# Substitutions in a minibinder against methyltransferase like 23

The target is methyltransferase like 23, from Gnathostomata.

Target sequence: MSKSVNPCFVRKPFTFKNHDGTQTLIVSIPEVLDPQYGMYVWPCAVVLAQYVWTTRENLQKKTVLELGAGVSLPGIVAAKCGSQVILSDSAELPLCLRNCKRSCEVNNLPSVPVVGLTWGEVSPELISLPALDVILGSDVFYEPQDFEDVLVTVSFLLKRNPNGQFWTTYQERSTDWSIEALLHKWDLQCTNIPLDTFHANKSHLAGSTLPGNHTIQMMIVTRG

Starting binder sequence: GKMTKAQIRETRFEFKRMLFDMADALIDEQGRLGTNSQKAFNAFMAIIEELLREFEAFVKRKQ

Here is the predicted structure of the unmutated complex.
């Protein structure tokens, strides 16, 4: 009998169902529990993945990039639902990039590209990306200095497709600045997506417990 | 004088905007020029990145 050879490695199932249960998607994510690596599926990623699942018909054959993919739950769901997905995380974090690849392998998605893209940096990898229909980013608004790096990168990518959208989930943490003011600075606009419209206003979602006191926001960002 | 945190953030933002605007302009030209345009692009990007590194070093000295 074979067993896992990675003692820090736990495969966690995430289950997405439509309203009457007739369509089900199960995704298996390898989580690394060592705090030194921090490779868990975070609540913002589960909420974003639920949105991807809910809107999956609109994502068929669309080109999707995930920024800061981590263990890549939203991007893996998009790929399983028929999107042409590119996963990315910091070029400086090879362990994160390896975990993206591992998540793809576990889910039988060996051809999904994984690219190093550091927010706020121009690189040959960034320039070589195709025009994108959707950009995914969960929990990318954590440190204030990252906000502008994320937004300059998103603004650049969305300029190349006028119908492109950035789908992002985040927890409000900062009082120093308004996300709307930063979006305006980068010629971006947003629409808030209430979590109840895609059934994500629950303490359990996709087989995962969401922290009870956090507030998760979802928005769709477009060029203005 | 000493820069405020807001002035530092704004200056960093302007450097990054310049880098991305230049990248956008060079992408528009690359469709017409070919592989020698990539070398010129890399050289211009390296200059702007060095300026950003010098600004970051200046900011650290003021802490």
């Amino acid at each position: 009998m074979s067993k896992s050879v990675n003692p820090c490695f736990v495969r966690k199932p995430f289950t997405f169902k439509n309203h009457d249960g007739t369509q089900t998607l199960i995704v298996s994510i390898p989580e690394v529990l060592d705090p030194q690596y921090g490779m868990y599926v975070w609540p913002c990623a589960v909420v974003l993945a639920q949105y991807v699942w809910t809107t999956r018909e609109n994502l068929q054959k669309k080109t999707v990039l995930e920024l800061g993919a981590g263990v890549s739950l939203p991007g893996i769901v998009a790929a399983k639902c028929g999107s042409q997905v590119i996963l990315s995380d910091s070029a400086e974090l090879p362990l994160c990039l390896r975990n993206c690849k591992r998540s793809c392998e576990v889910n039988n998605l060996p051809s999904v590209p994984v690219v190093g893209l550091t927010w706020g940096e121009v690189s040959p990898e960034l320039i070589s990306l195709p025009a994108l229909d959707v950009i995914l980013g969960s929990d990318v608004f954590y440190e204030p200095q990252d906000f502008e790096d994320v937004l300059v990168t998103v603004s650049f990518l969305l300029k190349r497709n006028p119908n492109g959208q950035f789908w992002t989930t985040y927890q409000e943490r900062s009082t120093d600045w308004s996300i709307e003011a930063l979006l305006h600075k980068w010629d971006l606009q947003c629409t808030n997506i209430p979590l109840d419209t895609f059934h994500a206003n629950k303490s359990h979602l996709a087989g995962s417990t969401l922290p009870g006191n956090h507030t998760i926001q979802m928005m769709i960002v477009t060029r203005g | 004088g000493k820069m405020t945190k807001a002035q530092i953030r704004e200056t960093r933002f302007e450097f990054k905007r310049m880098l991305f605007d230049m990248a956008d302009a060079l992408i528009d030209e690359q469709g017409r020029l070919g592989t020698n345009s990539q070398k010129a692009f890399n050289a211009f990007m390296a200059i702007i990145e060095e300026l950003l590194r010098e600004f970051e070093a200046f900011v650290k000295r003021k802490q």

All structures and outcomes here are computed predictions, plausible but not verified by measurement.

## Round 1: Ala23 to Tyr

The starting binder is our reference, and its Ala23, on helix 1, rests against target Val122 and Phe156. As long as it carries Ala23 to Tyr, the binder is predicted to underperform the reference. The variant has no reliable pose to inspect, but a phenol ring probably needs more room than this site offers. Ala23 stays.

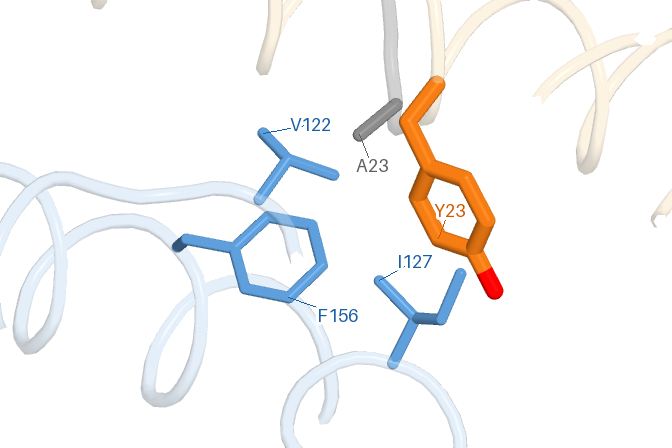
Ala23 to Tyr, with the old side chain in gray, the new one in orange, and target Val122, Ile127 and Phe156 in blue. Only one of the repeated predictions is pictured each time, with dashes for its possible hydrogen bonds; the text follows the consensus of the predictions, so the two can differ.

## Round 2: Asp24 to Gly

Next along helix 1, Asp24 lies against target Phe156 and forms a salt bridge with Lys159. Should it become Gly, recognition of the target is expected to continue essentially unaltered. Glycine loses the bridge and only grazes Phe156, which suggests that the aspartate's contacts add little overall. The reference keeps Asp24.

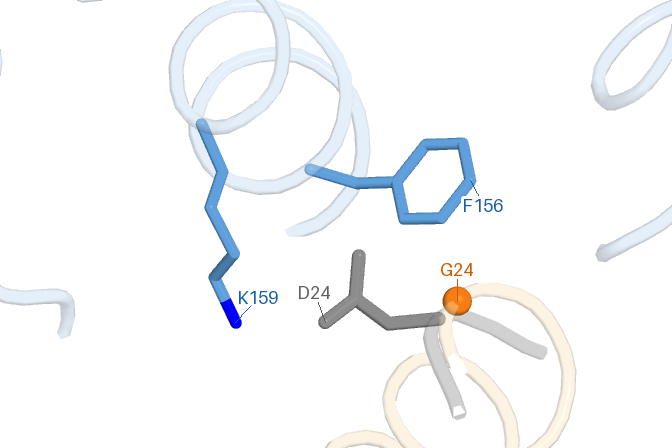
Asp24 to Gly, beside target Phe156 and Lys159.

## Round 3: Lys16 to Tyr

Binder Lys16, on helix 1, leans on target Asp149 and pairs with its charge. With Tyr here, the prediction is a far looser binder than the reference. The variant cannot be placed with confidence, so I can only infer that losing the positive charge, adding a bulky ring, or both are responsible. Lys16 is retained.

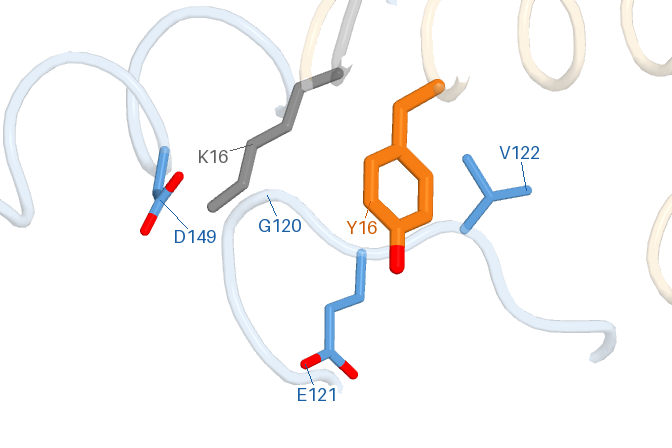
Lys16 to Tyr, with target Gly120, Glu121, Val122 and Asp149.

## Round 4: Ala23 to Ser and Glu49 to Leu

Two substitutions come together: Ser replaces Ala23, which touches target Val122 and Phe156, and Leu replaces Glu49 on helix 2, which just brushes Val122. The modelled complex holds together less tightly than the reference. Its geometry is uncertain, and neither change is kept. A hydroxyl may be unwelcome between nonpolar side chains, but the cost could equally come from Leu49.

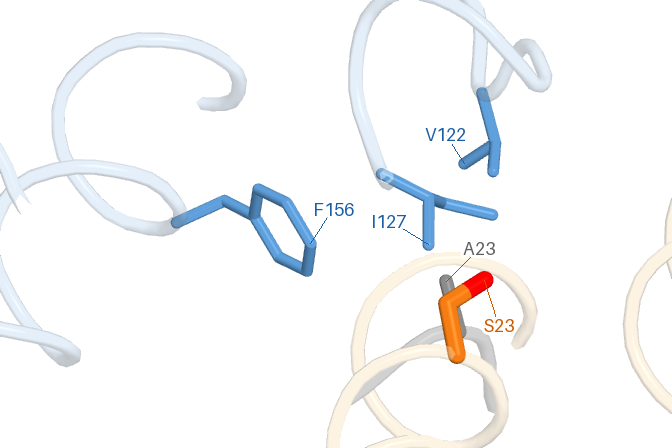
Ala23 to Ser, near target Val122, Ile127 and Phe156.

## Round 5: Phe20 to Tyr

Phe20, on helix 1, sits in a pocket formed by target Gly120, Glu121, Val122, Leu126, Val152, Thr153 and Phe156. Assessed for binding to the target, the Tyr variant is predicted to bind less strongly than the reference. No dependable pose emerges. Tyrosine adds only a hydroxyl, so the pocket is probably too snug or too greasy to accept that group. Phe20 stays.

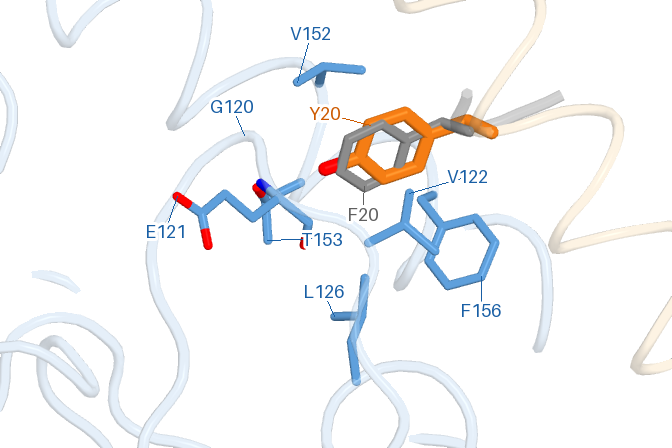
Phe20 to Tyr, among target residues including Val122, Leu126, Val152 and Phe156.

## Round 6: Ile27 to Trp

Ile27, on helix 1, contacts target Ile127 and Phe156. If you put Trp here, predicted binding stays about where it was.

The indole lies against target Arg160 instead. Binder Phe41 gains target Pro124 and binder Phe44 gains Ile127, while binder Met45 leaves Val122. Target Lys185 loses its bridge to binder Glu10 and has the like charge of binder Arg17 nearby. These gains and losses may roughly cancel, and the reference keeps Ile27.

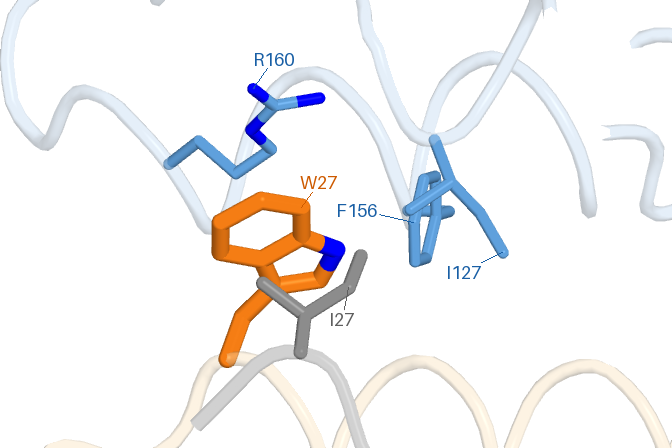
Ile27 to Trp, with target Ile127, Phe156 and Arg160.

## Round 7: Arg9 to His

Arg9, early in helix 1, makes only glancing contact with target Glu148. With His in its place, the binder is expected to track the reference closely. The histidine hydrogen-bonds to Glu148, but such a bond at the rim probably gains little over bonding to water. The substitution is not carried forward.

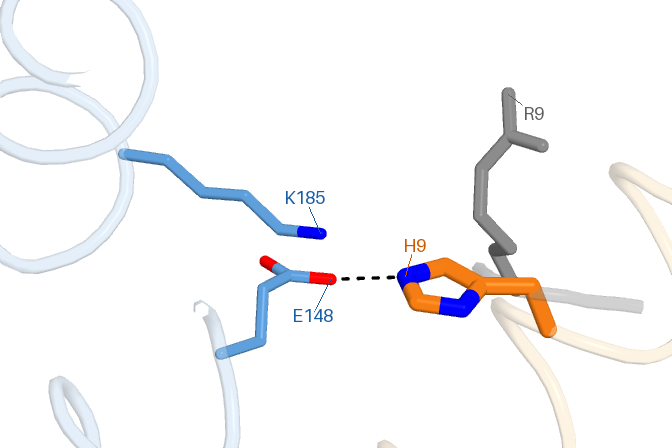
Arg9 to His, near target Glu148 and Lys185.

## Round 8: Ala23 to His

We return to the binder methyl group that meets target Val122 and Phe156. Should Ala23 become His, computed recognition of the target deteriorates sharply. There is no trustworthy pose, but every replacement tried here is larger and more polar than alanine, and either property could hurt. Size alone would not explain why His fares worse than Tyr. Ala23 remains.

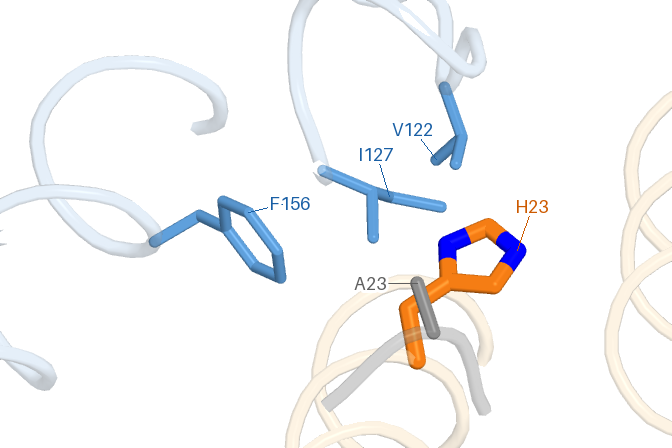
Ala23 to His, with target Val122, Ile127 and Phe156.

## Round 9: Phe41 to Leu

On helix 2, Phe41 rests on target Ile127. For Phe41 to Leu, the prediction is a far tighter binder, and this variant becomes the reference.

Leucine touches both Pro124 and Ile127 of the target. Elsewhere, binder Phe44 reaches Ile127, binder Met45 meets target Ser123, and binder Asp28 forms a salt bridge with target Arg160. My reading is that the smaller, more adaptable side chain lets both helices settle better against the target.

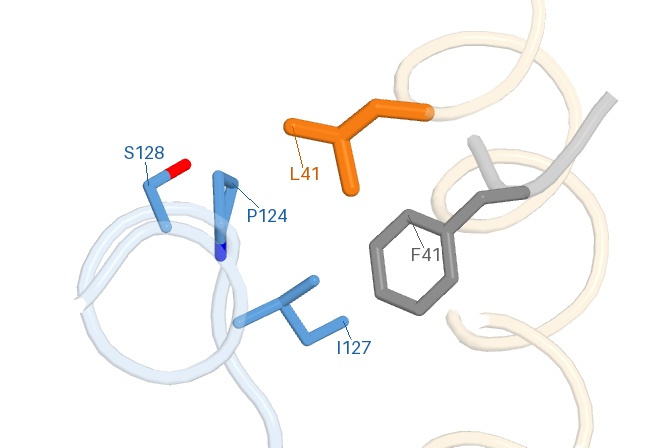
Phe41 to Leu, with the old binder laid onto the new pose beside target Pro124, Ile127 and Ser128.

## Round 10: Leu41 to Ile

The binder's new Leu41 spans target Pro124 and Ile127, and Ile moves its branch point closer to the backbone. The resulting complex is modelled as about as tight as the reference. Isoleucine keeps Ile127 but gives up Pro124, so a medium-sized aliphatic group seems to matter more than that particular contact. Leu41 stays.

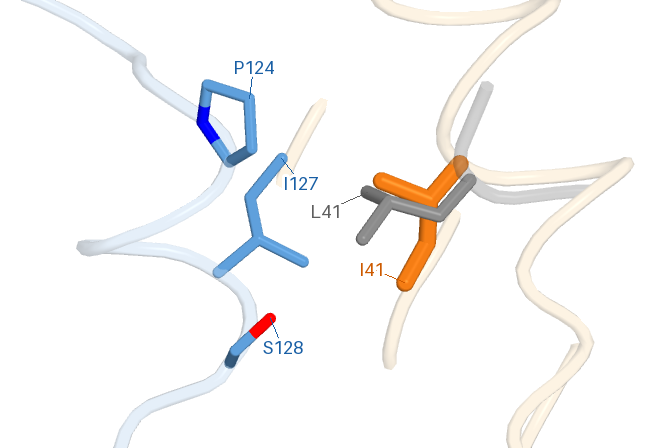
Leu41 to Ile, beside target Pro124, Ile127 and Ser128.

## Round 11: Asp24 to Val

In the current reference, Asp24 touches target Phe156 and pairs with target Arg160. The Val variant is predicted to bind about as strongly as the reference. Valine keeps the Phe156 contact, but Arg160 loses its bridges to binder positions 24 and 28, and binder Ala23 slips off target Val122. As with glycine, the acid at position 24 appears dispensable. The reference is unchanged.

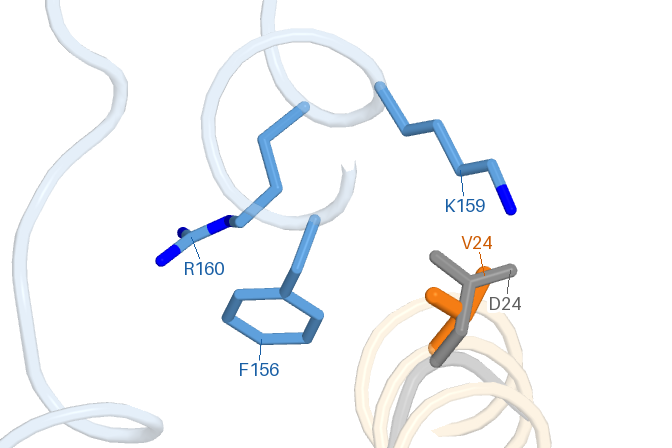
Asp24 to Val, with target Phe156, Lys159 and Arg160.

## Round 12: Lys16 to Glu

Binder Lys16 forms a salt bridge with target Asp149. If you reverse its charge with Glu, predicted binding drops steeply. One carboxylate now faces another, while binder Phe13 loses target Trp186 and binder Asp28 loses target Arg160. Repulsion probably contributes, but neutral Tyr also fares badly, which points to the positive charge itself being valuable. Lys16 is kept.

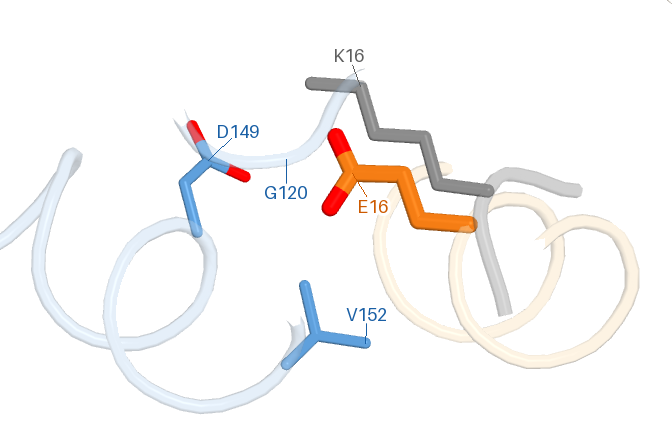
Lys16 to Glu, near target Gly120, Asp149 and Val152.

## Round 13: Leu41 to Ala

This substitution trims binder Leu41, which contacts target Pro124 and Ile127, to a methyl group. As long as it carries Ala41, the binder is expected to fall short of the reference.

Alanine scarcely reaches Ile127, and binder Ala23 and Phe44 lose that residue too, although Met45 picks it up. Position 41 seems to have a preferred size, with Phe too bulky, Ala too small, and Leu or Ile a comfortable fit. Leu41 remains.

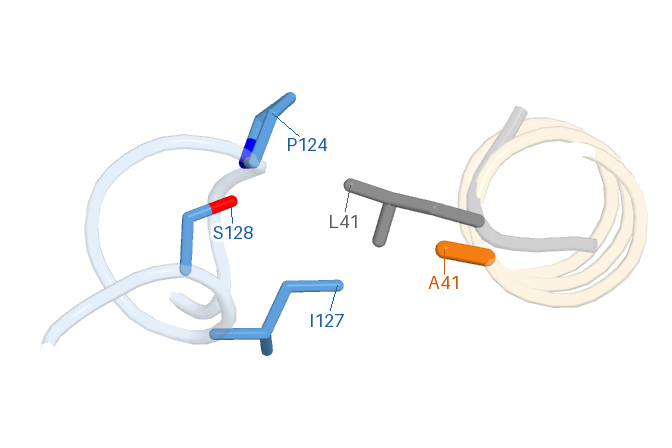
Leu41 to Ala, with target Pro124, Ile127 and Ser128.

## Round 14: Leu26 to Phe and Gly31 to Glu

Both positions lie on helix 1, where Leu26 skims target Ile127 and Gly31 has no consistent partner. Should they become Phe and Glu, recognition of the target is predicted to improve, and the pair joins the reference.

Phe26 now presses against Ile127, and Glu31 forms a salt bridge with target Arg160. Replacing a glycine may also steady the helix. Either substitution could account for the gain, and this round cannot separate them.

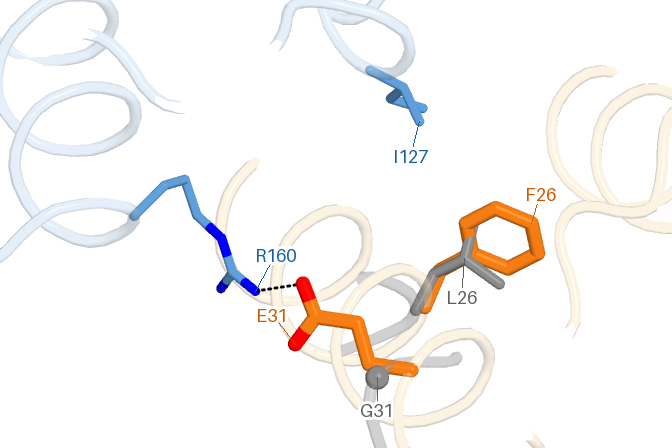
Leu26 to Phe and Gly31 to Glu, with target Ile127 and Arg160.

## Round 15: Phe20 to Glu

Binder Phe20 still fills the pocket between the target loop at Gly120 to Val122 and the helical residues Leu126, Val152, Thr153 and Phe156. With Glu here, the modelled complex is far less tight than the reference.

Glutamate retains only Val152 and Phe156, and binder Asp24 comes off Phe156. Polar contacts appear elsewhere: binder Glu10 and Asp21 pair with target Lys185 and Lys159, and binder Arg17 hydrogen-bonds to the Lys185 backbone. They apparently cannot repay the cost of underfilling a hydrophobic pocket and putting a charge in it. Phe20 stays.

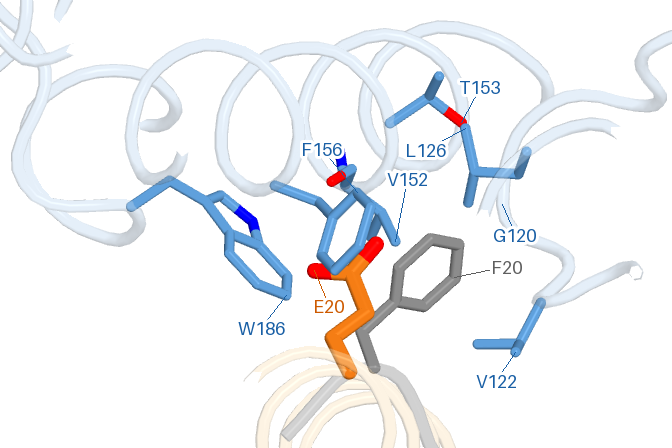
Phe20 to Glu, among target residues including Val122, Leu126, Val152 and Phe156.

## Round 16: Phe26 to Gly

Binder Phe26 lies against target Ile127. The Gly variant is computed to bind less strongly than the reference. Position 26 no longer holds any lasting contact, and glycine may loosen the helix as well. That argues for a side chain here, though it does not tell us whether Phe beats the original Leu. Phe26 is retained.

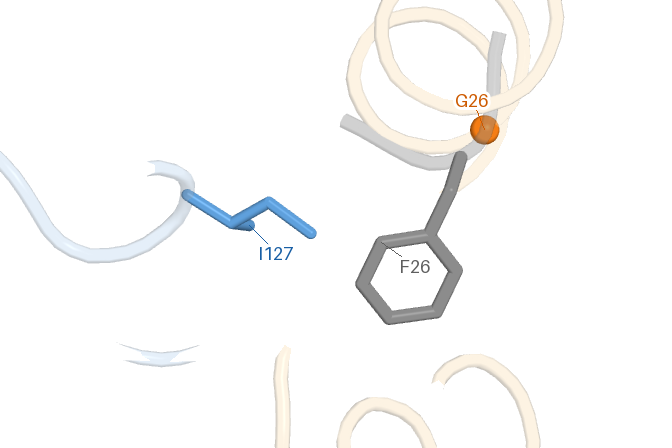
Phe26 to Gly, beside target Ile127.

## Round 17: Phe13 to Ile

Phe13, on helix 1, contacts target Glu148, Lys185 and Trp186. If you substitute Ile, predicted binding goes up, and this variant becomes the reference.

Isoleucine keeps Glu148 and Trp186 and lets go of Lys185, while binder Lys16 gains a contact with target Gly120. The smaller side chain may let this stretch of helix sit closer, although the contacts alone do not clearly explain the gain.

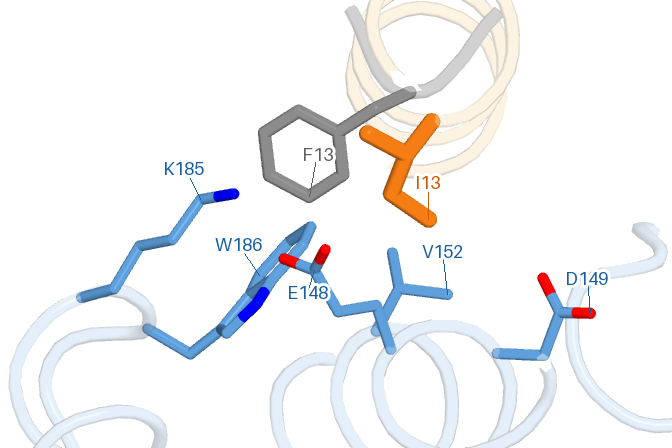
Phe13 to Ile, with target Glu148, Asp149, Val152, Lys185 and Trp186.

## Round 18: Gln7 to Glu

Gln7, near the start of helix 1, makes no persistent contact with the target. With Glu here, the binder is expected to keep pace with the reference. The glutamate finds no partner either, so its charge is probably too distant to matter. Gln7 stays.

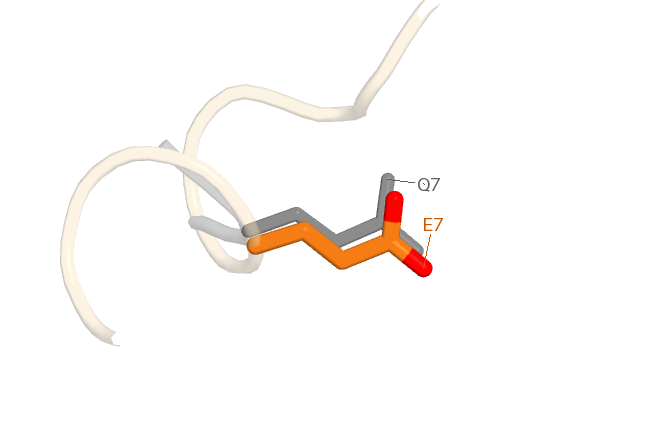
Gln7 to Glu, with no target residue close enough to be drawn.

## The final design and what the target wants

The best design overall is the reference from round 17, which carries Phe13 to Ile, Leu26 to Phe, Gly31 to Glu and Phe41 to Leu. It is predicted to bind far better than the starting binder, and its interface is modelled with confidence.

Final binder sequence: GKMTKAQIRETRIEFKRMLFDMADAFIDEQERLGTNSQKALNAFMAIIEELLREFEAFVKRKQ

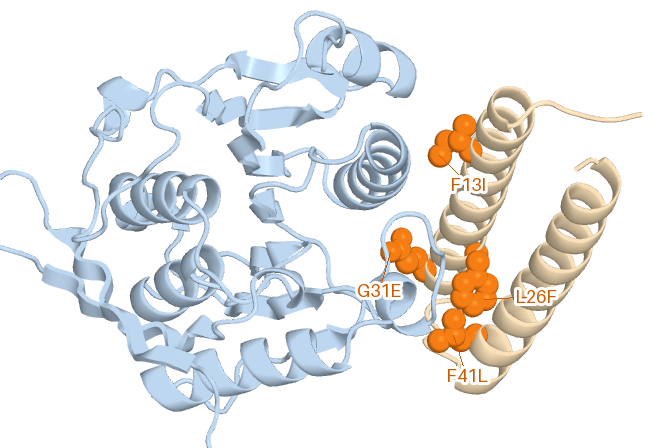
The whole final complex, with the target in pale blue, the binder in pale orange, and the side chains that differ from the start as orange spheres.

The predictions favor a closely fitted hydrophobic core. On binder helix 1, that means Phe20 in the pocket lined by target Val122, Leu126, Val152 and Phe156, with a small Ala23 beside it. Medium aliphatic side chains are preferred to Phe at two binder positions: Ile at 13, against target Trp186, and Leu or Ile at 41, against target Ile127. Binder Phe26, Ile27 and Phe44 complete the cover around Ile127, while Met45 lies along target Val122 to Pro124.

Among the charges, the predictions most clearly favor binder Lys16 opposite target Asp149. Binder Asp24, Asp28 and Glu31 complement the target's basic patch at Lys159 and Arg160, but Asp24 is replaceable and Glu31 shows a benefit only as part of a pair with Phe26. Positions 7, 9 and 27 each tolerate the one substitution tried.

The predictions argue against polar groups at binder position 20, larger or more polar residues at 23, loss of the positive charge at 16, Phe or Ala at 41, and removal of the side chain at 26.